Side-chain replacements in a nanobody against a DUF4440 protein

The target is a DUF4440 domain-containing protein from Paraburkholderia, possibly one domain of it: MANANTDFQQFFKDREAAGQSFVNGNAGPVTRLIATRVPVTFFGPTGTVEQQAGAIAEVFRKQAAPFRRGDSELETLQVHVDSTSAYWVGIQKARVTIGNLATPMDMNLRVTELFRLEDGAWKLVHRHADPLGPRT

The starting nanobody, numbered sequentially like the target, is: DVQLVESGGGLVQPGGSLRLSCAASGDVFKINVRGWYRQAPGKQRELVATIFYNGQLNYADSVKGRFTISRDNAKNTVYLQMNSLRPEDTAVYYCNAQDLWSKEGLKEYWGQGTLVTVSS

Predicted starting complex, target first:
Amino acid sequence: MANANTDFQQFFKDREAAGQSFVNGNAGPVTRLIATRVPVTFFGPTGTVEQQAGAIAEVFRKQAAPFRRGDSELETLQVHVDSTSAYWVGIQKARVTIGNLATPMDMNLRVTELFRLEDGAWKLVHRHADPLGPRT
Amino acid sequence: DVQLVESGGGLVQPGGSLRLSCAASGDVFKINVRGWYRQAPGKQRELVATIFYNGQLNYADSVKGRFTISRDNAKNTVYLQMNSLRPEDTAVYYCNAQDLWSKEGLKEYWGQGTLVTVSS
Repeated sequence: MANANTDFQQFFKDREAAGQSFVNGNAGPVTRLIATRVPVTFFGPTGTVEQQAGAIAEVFRKQAAPFRRGDSELETLQVHVDSTSAYWVGIQKARVTIGNLATPMDMNLRVTELFRLEDGAWKLVHRHADPLGPRT
Repeated sequence: DVQLVESGGGLVQPGGSLRLSCAASGDVFKINVRGWYRQAPGKQRELVATIFYNGQLNYADSVKGRFTISRDNAKNTVYLQMNSLRPEDTAVYYCNAQDLWSKEGLKEYWGQGTLVTVSS
């Protein structure tokens, strides 16, 4: 049980690094974290739903491709780790240059992610993201 | 699907002003970037101004201080206020919208264009 929590902390560093790779056009690291056993669910920022690991990976590859340069970090609001499951709730902050836009933009998302321990490895099994709205 | 309709183009003397409008309809909730581009005869289309979903603005250097992009979210409309117009601002102006989170990657939508002519 103590090893599962320590293993999760290391996994989550890899998850954060995968986000950094993603905003630089490389979805490979994040797609390798996706669970291959059902159920797996992803809710995209504009209201889409994906339920198959291959489809989720393809969406991530297509969404990452227009990123030319970016810097990303995760701000944790909640985290909880059990022996075989975990969740993280937070803000995915990024400053990115996308497509034909010359000027960097702030692209921040509210994110909930669920994780499952599968055959000794932590996997991402659910992500719900939407745009962080303007703050007052 | 998203549709964009520009209006407000026309003929104006140097030093004059025009305000362009771009009304959006359809799946507008998916749009994260709104902008204006222009294309002069014989030239490539170039970025003029953008407004991001979080309110961040960007302008081409050639229009800074003279042009202002703004939006009215209740009307799904963006505006380009063009002041101190010069003959080199003569172009067809196109409204643009981008969906950054499409499953197919970045998707762009374009209006039909509105002609601005700056001439004595």

All structures and binding outcomes here come from computation, not experiment.

Mutant 1 changes the nanobody's Phe52 to Tyr in CDR2 and Lys103 to Arg in CDR3. Phe52 rests on target Met105, while Lys103 touches target Thr48 and Val59 and forms a salt bridge with Glu50. How does it compare with its parent, the starting design?

Result: Computed binding goes up, and this becomes the parent. Tyr52 keeps its contact and adds a hydrogen bond to the target's Thr103 backbone, while Arg103 preserves the salt bridge. The extra bond may help, but neither replacement is tested alone.

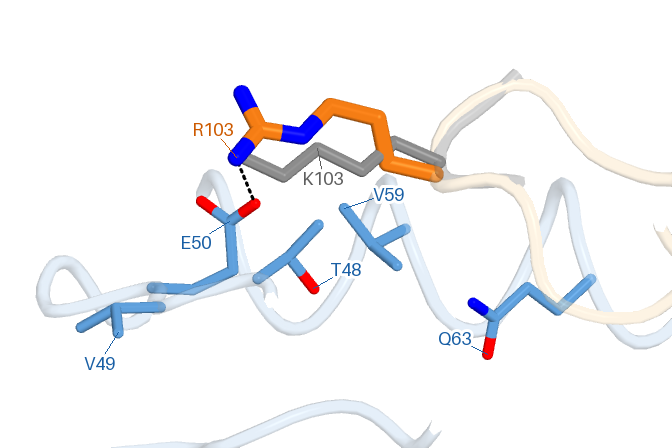
Lys103 to Arg near target Thr48, Glu50 and Val59, with the old side chain gray, the new one orange and target residues blue. Dashes in these pictures mark polar contacts in a single prediction; a bond that most other predictions lack is treated as absent in the text.

Mutant 2 changes Val33 to Ile in CDR1 and Gln98 to Lys in CDR3. Both old side chains lie against target Leu101. What follows?

Result: The pair is predicted to be helpful, and both are carried into the new parent. Ile33 reaches target Met105, while Lys98 only grazes Leu101. The larger isoleucine may fill this greasy patch better, though the credit cannot be divided.

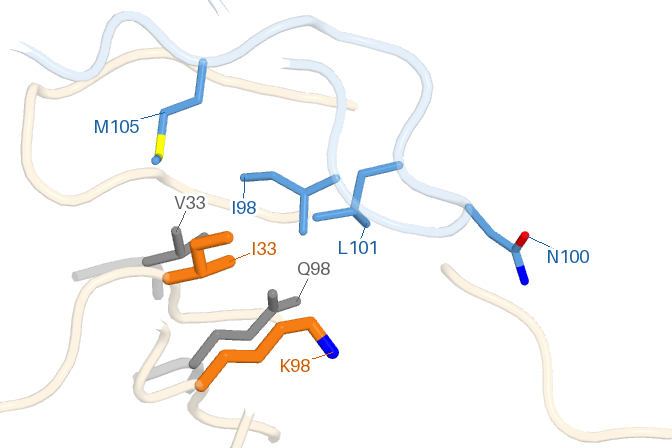
Val33 to Ile and Gln98 to Lys beside target Ile98, Leu101 and Met105.

Mutant 3 changes Tyr52 to Ser and Leu100 to Ile in CDR3. Tyr52 covers target Leu101, Thr103 and Met105 and bonds to the Thr103 backbone. Leu100 touches target Ile98 and Met105. Which way does computed binding move?

Result: It holds about level, and the parent stays. Ser52 hardly reaches the target, while Ile100 meets target Ile98 and Met107. Either the tyrosine's contacts are dispensable or the isoleucine makes up for them.

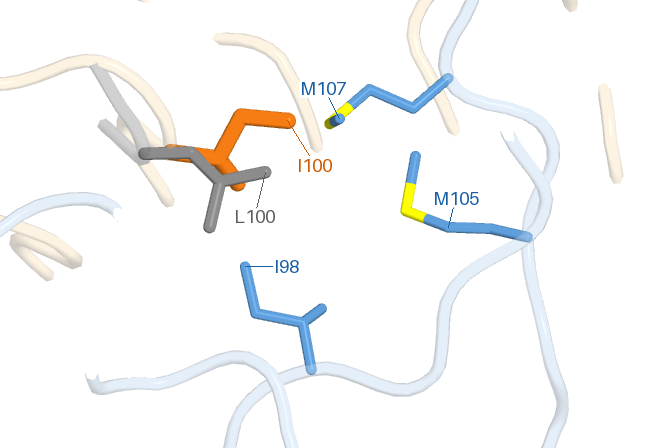
Leu100 to Ile among target Ile98, Met105 and Met107.

Mutant 4 changes Thr50 to Ile in CDR2 and Gly105 to Ile in CDR3. Thr50 just brushes target Leu101, as Gly105 does target Lys62 and Gln63. What do two isoleucines do?

Result: Computed binding goes down sharply, and both are dropped. Ile50 now presses on target Leu101 and Ile105 on target Lys62 and Ala65, but the nanobody's Ser102 loses its backbone hydrogen bond to target Gln63. Added bulk may distort the fit, or CDR3 may need glycine's flexibility.

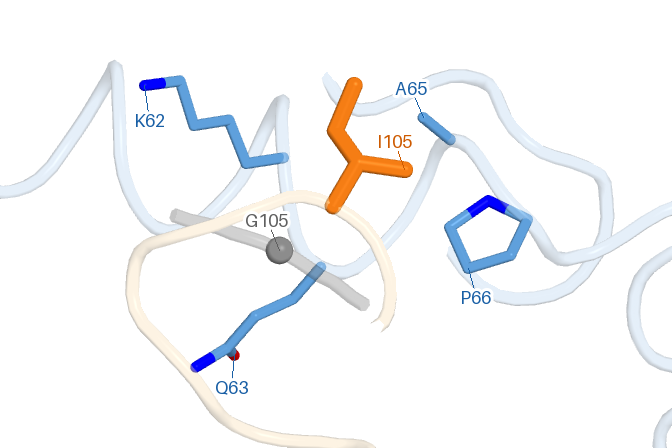
Gly105 to Ile beside target Lys62, Gln63, Ala65 and Pro66.

Mutant 5 changes only Arg103 to Thr. The arginine lies against Val59 on a target helix and pairs with Glu50 on a target strand. How does the design respond?

Result: The replacement is predicted to be harmless, with no real gain, so the parent stands. Thr103 touches target Thr48 and Val59 without a salt bridge, which suggests that the charge pair adds little. Ser102 again loses its bond to target Gln63, so that loss alone probably does not explain mutant 4.

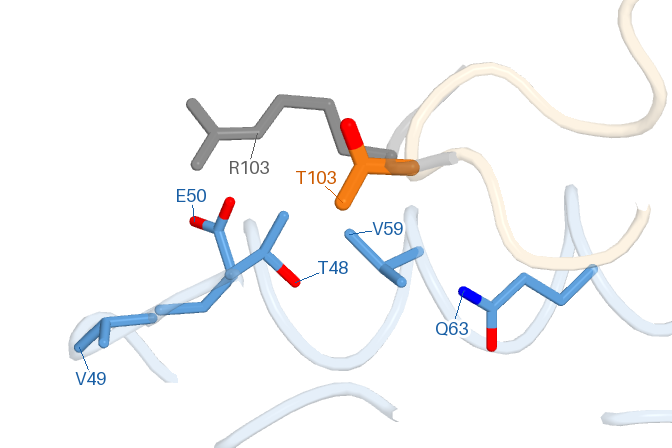
Arg103 to Thr near target Thr48, Glu50 and Val59.

Mutant 6 changes Leu106 to Phe in CDR3, where the leucine sits against target Pro66. What is the effect of an aromatic ring here?

Result: It is predicted to be very harmful and is not kept. Phe106 retains Pro66 and also reaches target Ile98, while the nanobody's Tyr52 stops packing against target Thr103. These contacts do not explain so large a fall, but the site may be sensitive to side-chain shape.

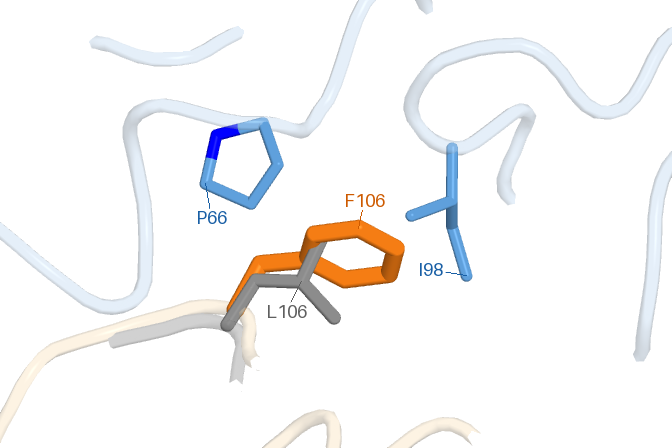
Leu106 to Phe beside target Pro66 and Ile98.

Mutant 7 changes Tyr52 to Phe and its CDR2 neighbor Tyr53 to Phe. Tyr52 spans target Leu101, Thr103 and Met105, with its bond to Thr103, and Tyr53 touches target Met105 and Pro131. What happens without the two hydroxyls?

Result: Computed binding goes down, so both tyrosines remain. Phe52 keeps only Met105 and Phe53 only Pro131. The reduced contact may be responsible, but since mutant 3 tolerates serine at 52, the lost hydrogen bond is not a sufficient explanation.

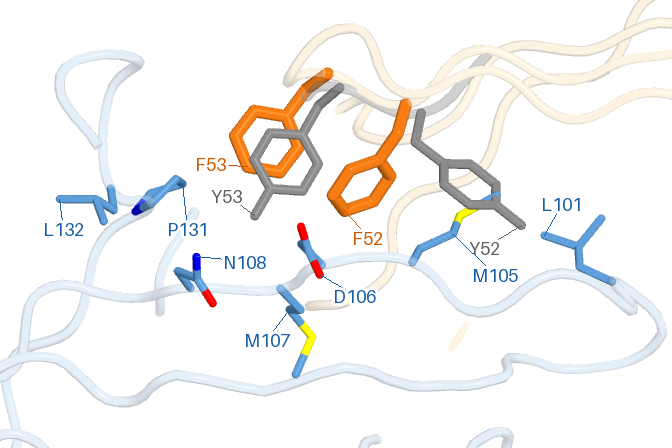
Tyr52 to Phe and Tyr53 to Phe near target Leu101, Met105 and Pro131.

Mutant 8 changes Lys30 to Ser in CDR1 and Arg103 to Thr. Lys30 leans on target Thr46, and Arg103 contacts target Val59 and Glu50. How does it fare with two fewer positive charges?

Result: The pair is predicted to be harmless but no improvement, and the parent is unchanged. Ser30 scarcely touches Thr46, and Thr103 sits as in mutant 5. Since the threonine alone is neutral, Lys30 probably contributes little.

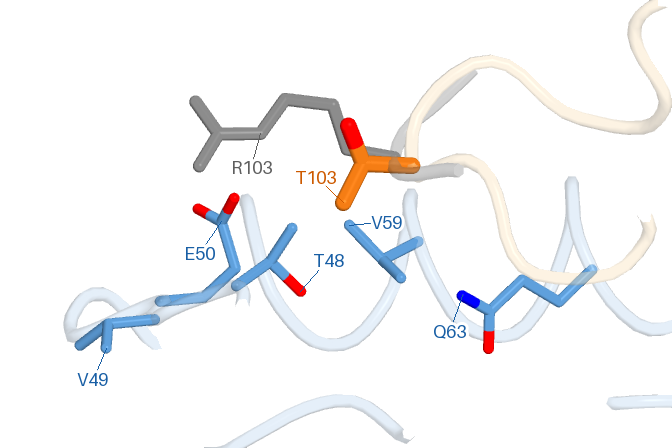
Arg103 to Thr with target Thr48, Glu50 and Val59.

Mutant 9 changes Phe29 to Leu in CDR1 and Leu106 to Asp. Phe29 makes glancing contact with target Thr46, and Leu106 rests on target Pro66. What is the outcome?

Result: Computed binding goes down steeply, and the mutant is set aside. Leu29 gains a backbone hydrogen bond to target Arg135, and Asp106 still touches Pro66. A carboxylate is a poor partner for proline's nonpolar ring, which may account for the fall, although Leu29 could share the blame.

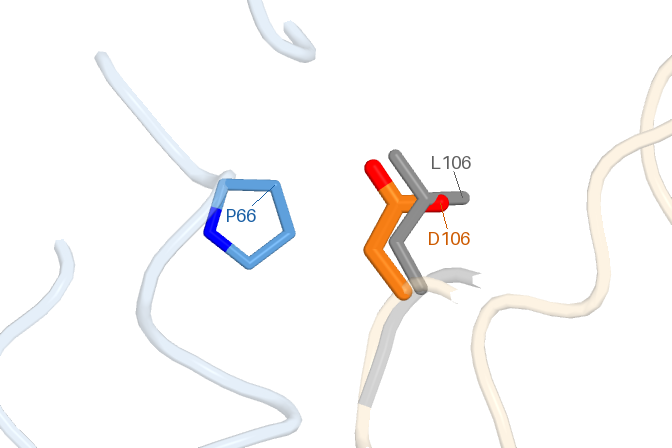
Leu106 to Asp next to target Pro66.

Mutant 10 changes Tyr52 to Lys and Leu106 to Ala. The tyrosine lies across target Leu101, Thr103 and Met105, and the leucine against target Pro66. How does this compare with the parent?

Result: The pair is predicted to be severely harmful and is discarded. No reliable bound arrangement emerges, so new contacts cannot be described. Lysine may bring charge into a largely nonpolar patch, and alanine may be too small to do leucine's job.

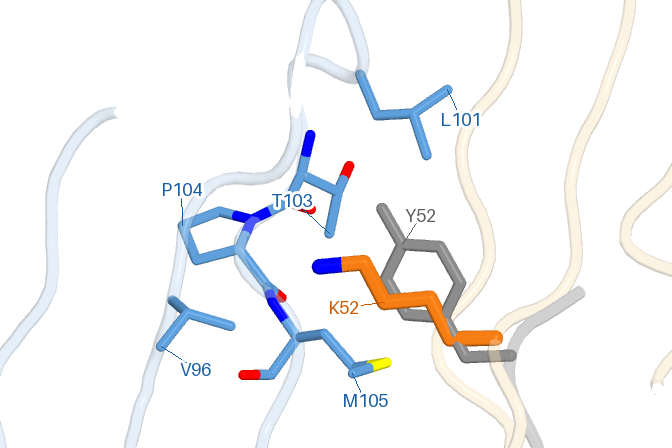
Tyr52 to Lys, laid onto the parent's pose, near target Leu101, Thr103 and Met105.

Mutant 11 changes Ile33 to Thr and Ser102 to Asp in CDR3. Ile33 contacts target Met105, and Ser102 bonds through its backbone to target Gln63. What do these more polar residues do?

Result: Computed binding goes down, and neither is adopted. Asp102 keeps the backbone bond, but Thr33 has no consistent contact with the target. Losing a nonpolar partner for Met105 is a plausible cause, though the new charge may also matter.

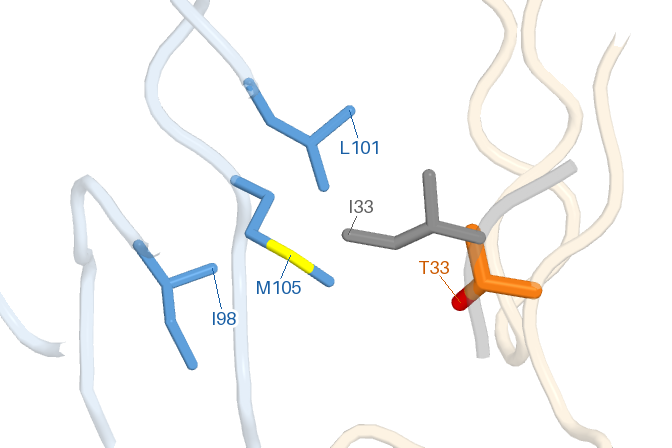
Ile33 to Thr near target Ile98, Leu101 and Met105.

Mutant 12 changes Leu100 to Asn alone. The leucine nestles against target Ile98 and Met105. How does an amide of similar size perform?

Result: It is predicted to be harmful, so leucine stays. Asn100 keeps Ile98 but loses Met105. Given that isoleucine is tolerated in mutant 3, this hydrophobic site seems to need a nonpolar side chain more than one exact shape.

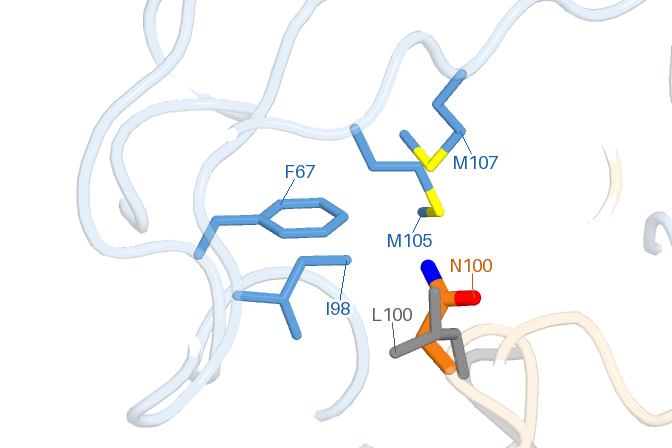
Leu100 to Asn among target Phe67, Ile98, Met105 and Met107.

Mutant 13 changes Asn54 to Tyr in CDR2. The asparagine hydrogen-bonds to the backbone of target Asp106. What does a larger side chain do here?

Result: Computed binding goes up, making this the new parent. Tyr54 lies on target Asp106 and Asn108, hydrogen-bonds to the target's Leu132 backbone, and bonds through its own backbone to target Thr136. The gain belongs to this one replacement, probably because it links the target's strand to its C-terminal tail.

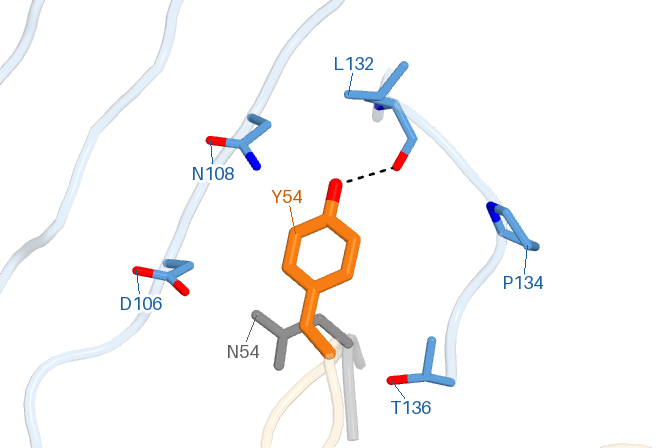
Asn54 to Tyr among target Asp106, Asn108, Leu132 and Thr136.

Mutant 14 changes Tyr52 to Phe and Arg103 to Pro. Tyr52 now touches target Leu101 and Thr103 through Met105, bonding to Thr103. Arg103 touches target Thr48 and Val59, pairs with Glu50 and bonds to the Val49 backbone. What results?

Result: The pair is predicted to be harmful, and the parent is retained. Phe52 loses its hydrogen bond and target Pro104, while Pro103 keeps only Thr48 and Val59. Because threonine manages without the salt bridge, proline's rigid backbone or the phenylalanine is the likelier cause.

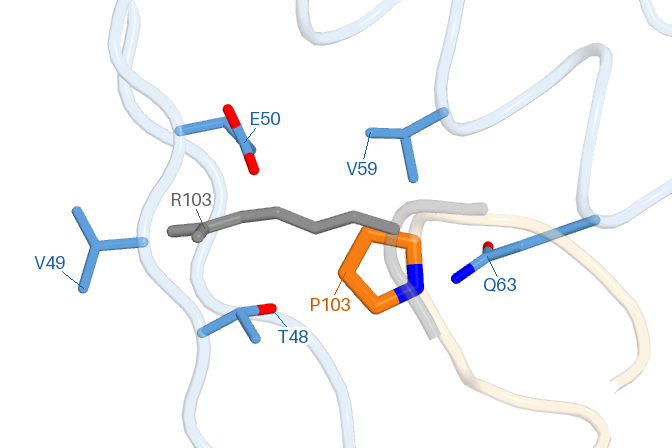
Arg103 to Pro near target Thr48, Val49, Glu50 and Val59.

Mutant 15 changes Thr50 to Ile and Gly105 to Val. Thr50 lightly touches target Leu101, and Gly105 skims target Lys62 and Gln63. How does this combination do?

Result: Computed binding goes down a long way, with no dependable pose, and the mutant is dropped. As in mutant 4, crowding or a stiffened CDR3 is plausible. Both mutants carry Ile50, so the two positions cannot be judged separately.

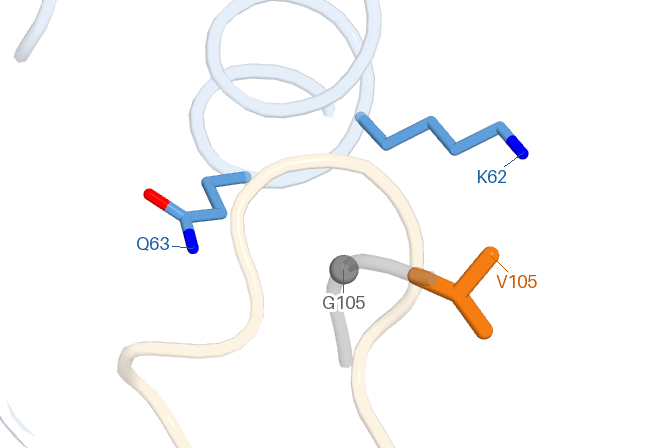
Gly105 to Val, laid onto the parent's pose, beside target Lys62 and Gln63.

Mutant 16 changes Tyr53 to Leu and Tyr54 to Asn. Tyr53 now rests on target Arg135 and shares a backbone hydrogen bond with Thr136. Tyr54 engages target Asp106, Asn108, Leu132 and Thr136. What is predicted?

Result: The pair is predicted to be harmful and is not carried forward. Leu53 makes no lasting contact, and Asn54 only brushes Asp106. Both lose hold of the target's tail, consistent with undoing the gain of mutant 13, so the leucine's own cost is unclear.

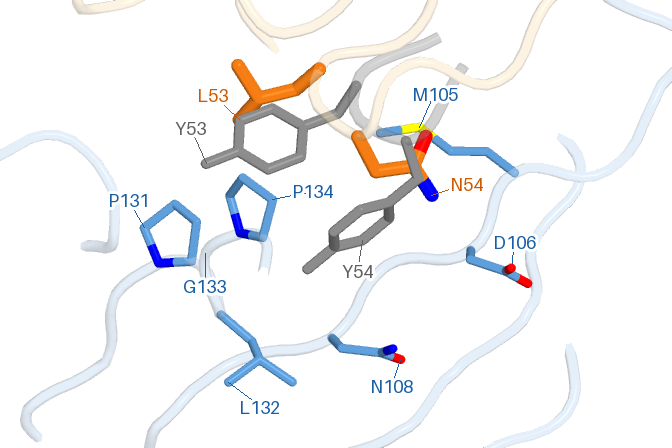
Tyr53 to Leu and Tyr54 to Asn near target Asp106, Asn108, Pro131 and Leu132.

Mutant 17 changes Asn58 to His in CDR2 and Leu100 to Ile. Asn58 touches and hydrogen-bonds to target Thr103, and Leu100 contacts target Ile98 and Met105. Where does computed binding go?

Result: It barely moves, so the pair is predicted to be harmless and the parent stays. His58 reproduces the asparagine's contacts, and Ile100 trades target Met105 for Met107. Each appears to preserve the chemistry its site needs.

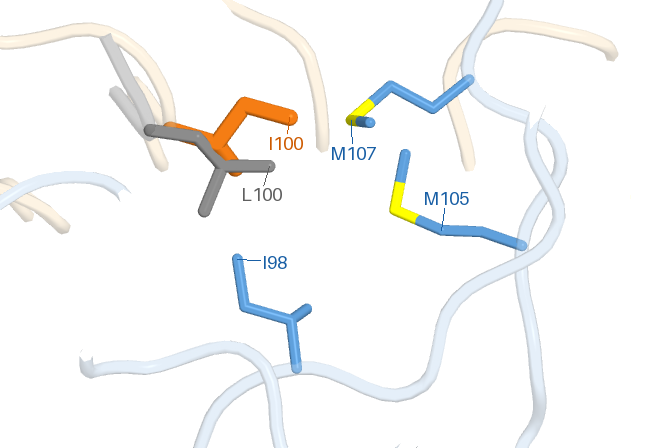
Leu100 to Ile beside target Ile98, Met105 and Met107.

The best design overall is mutant 13, which carries Val33 to Ile, Phe52 to Tyr, Asn54 to Tyr, Gln98 to Lys and Lys103 to Arg. Its computed binding is far above the start's, and its interface is modelled with confidence. Its sequence is: DVQLVESGGGLVQPGGSLRLSCAASGDVFKINIRGWYRQAPGKQRELVATIYYYGQLNYADSVKGRFTISRDNAKNTVYLQMNSLRPEDTAVYYCNAKDLWSREGLKEYWGQGTLVTVSS

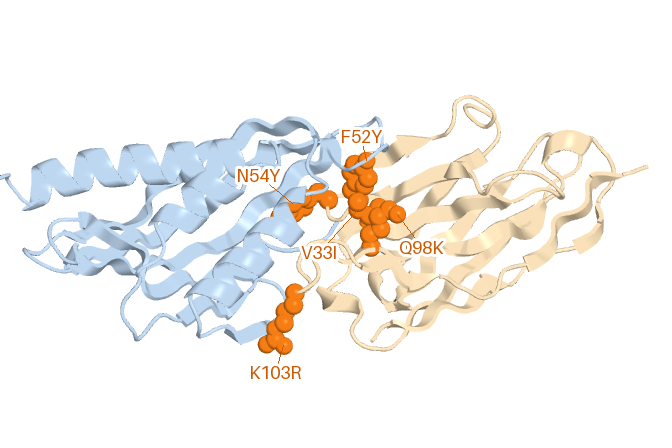
The final complex, with the target pale blue, the nanobody pale orange and side chains that differ from the start as orange spheres.

The predictions favor a binder that covers the target's Ile98, Leu101 and Met105 with nonpolar groups: Ile at nanobody position 33, Leu or Ile at 100, and the ring of Tyr52, though serine is tolerated there alongside Ile100. The clearest single gain is Tyr54, which combines packing with hydrogen bonds to the target's tail, where the neighboring Tyr53 also sits. Position 58 accepts Asn or His as a hydrogen-bonding partner for target Thr103.

In CDR3, the predictions favor Leu106 against target Pro66, since every mutant replacing it fares far worse. The nanobody's Trp101 lies among target Phe22, Pro45, Thr46, Gln63, Phe67 and Met107, and its Glu104 pairs with target Lys62, but neither is tested by replacement. Position 103 takes Arg or Thr, so its salt bridge appears optional.

The predictions argue directly against Asn at nanobody position 100 and Phe at 106. On evidence from paired replacements only, they also disfavor Ile50 combined with a branched residue in place of Gly105, along with Thr33, Lys52, a return to Phe52, Pro103, and Asp or Ala at 106.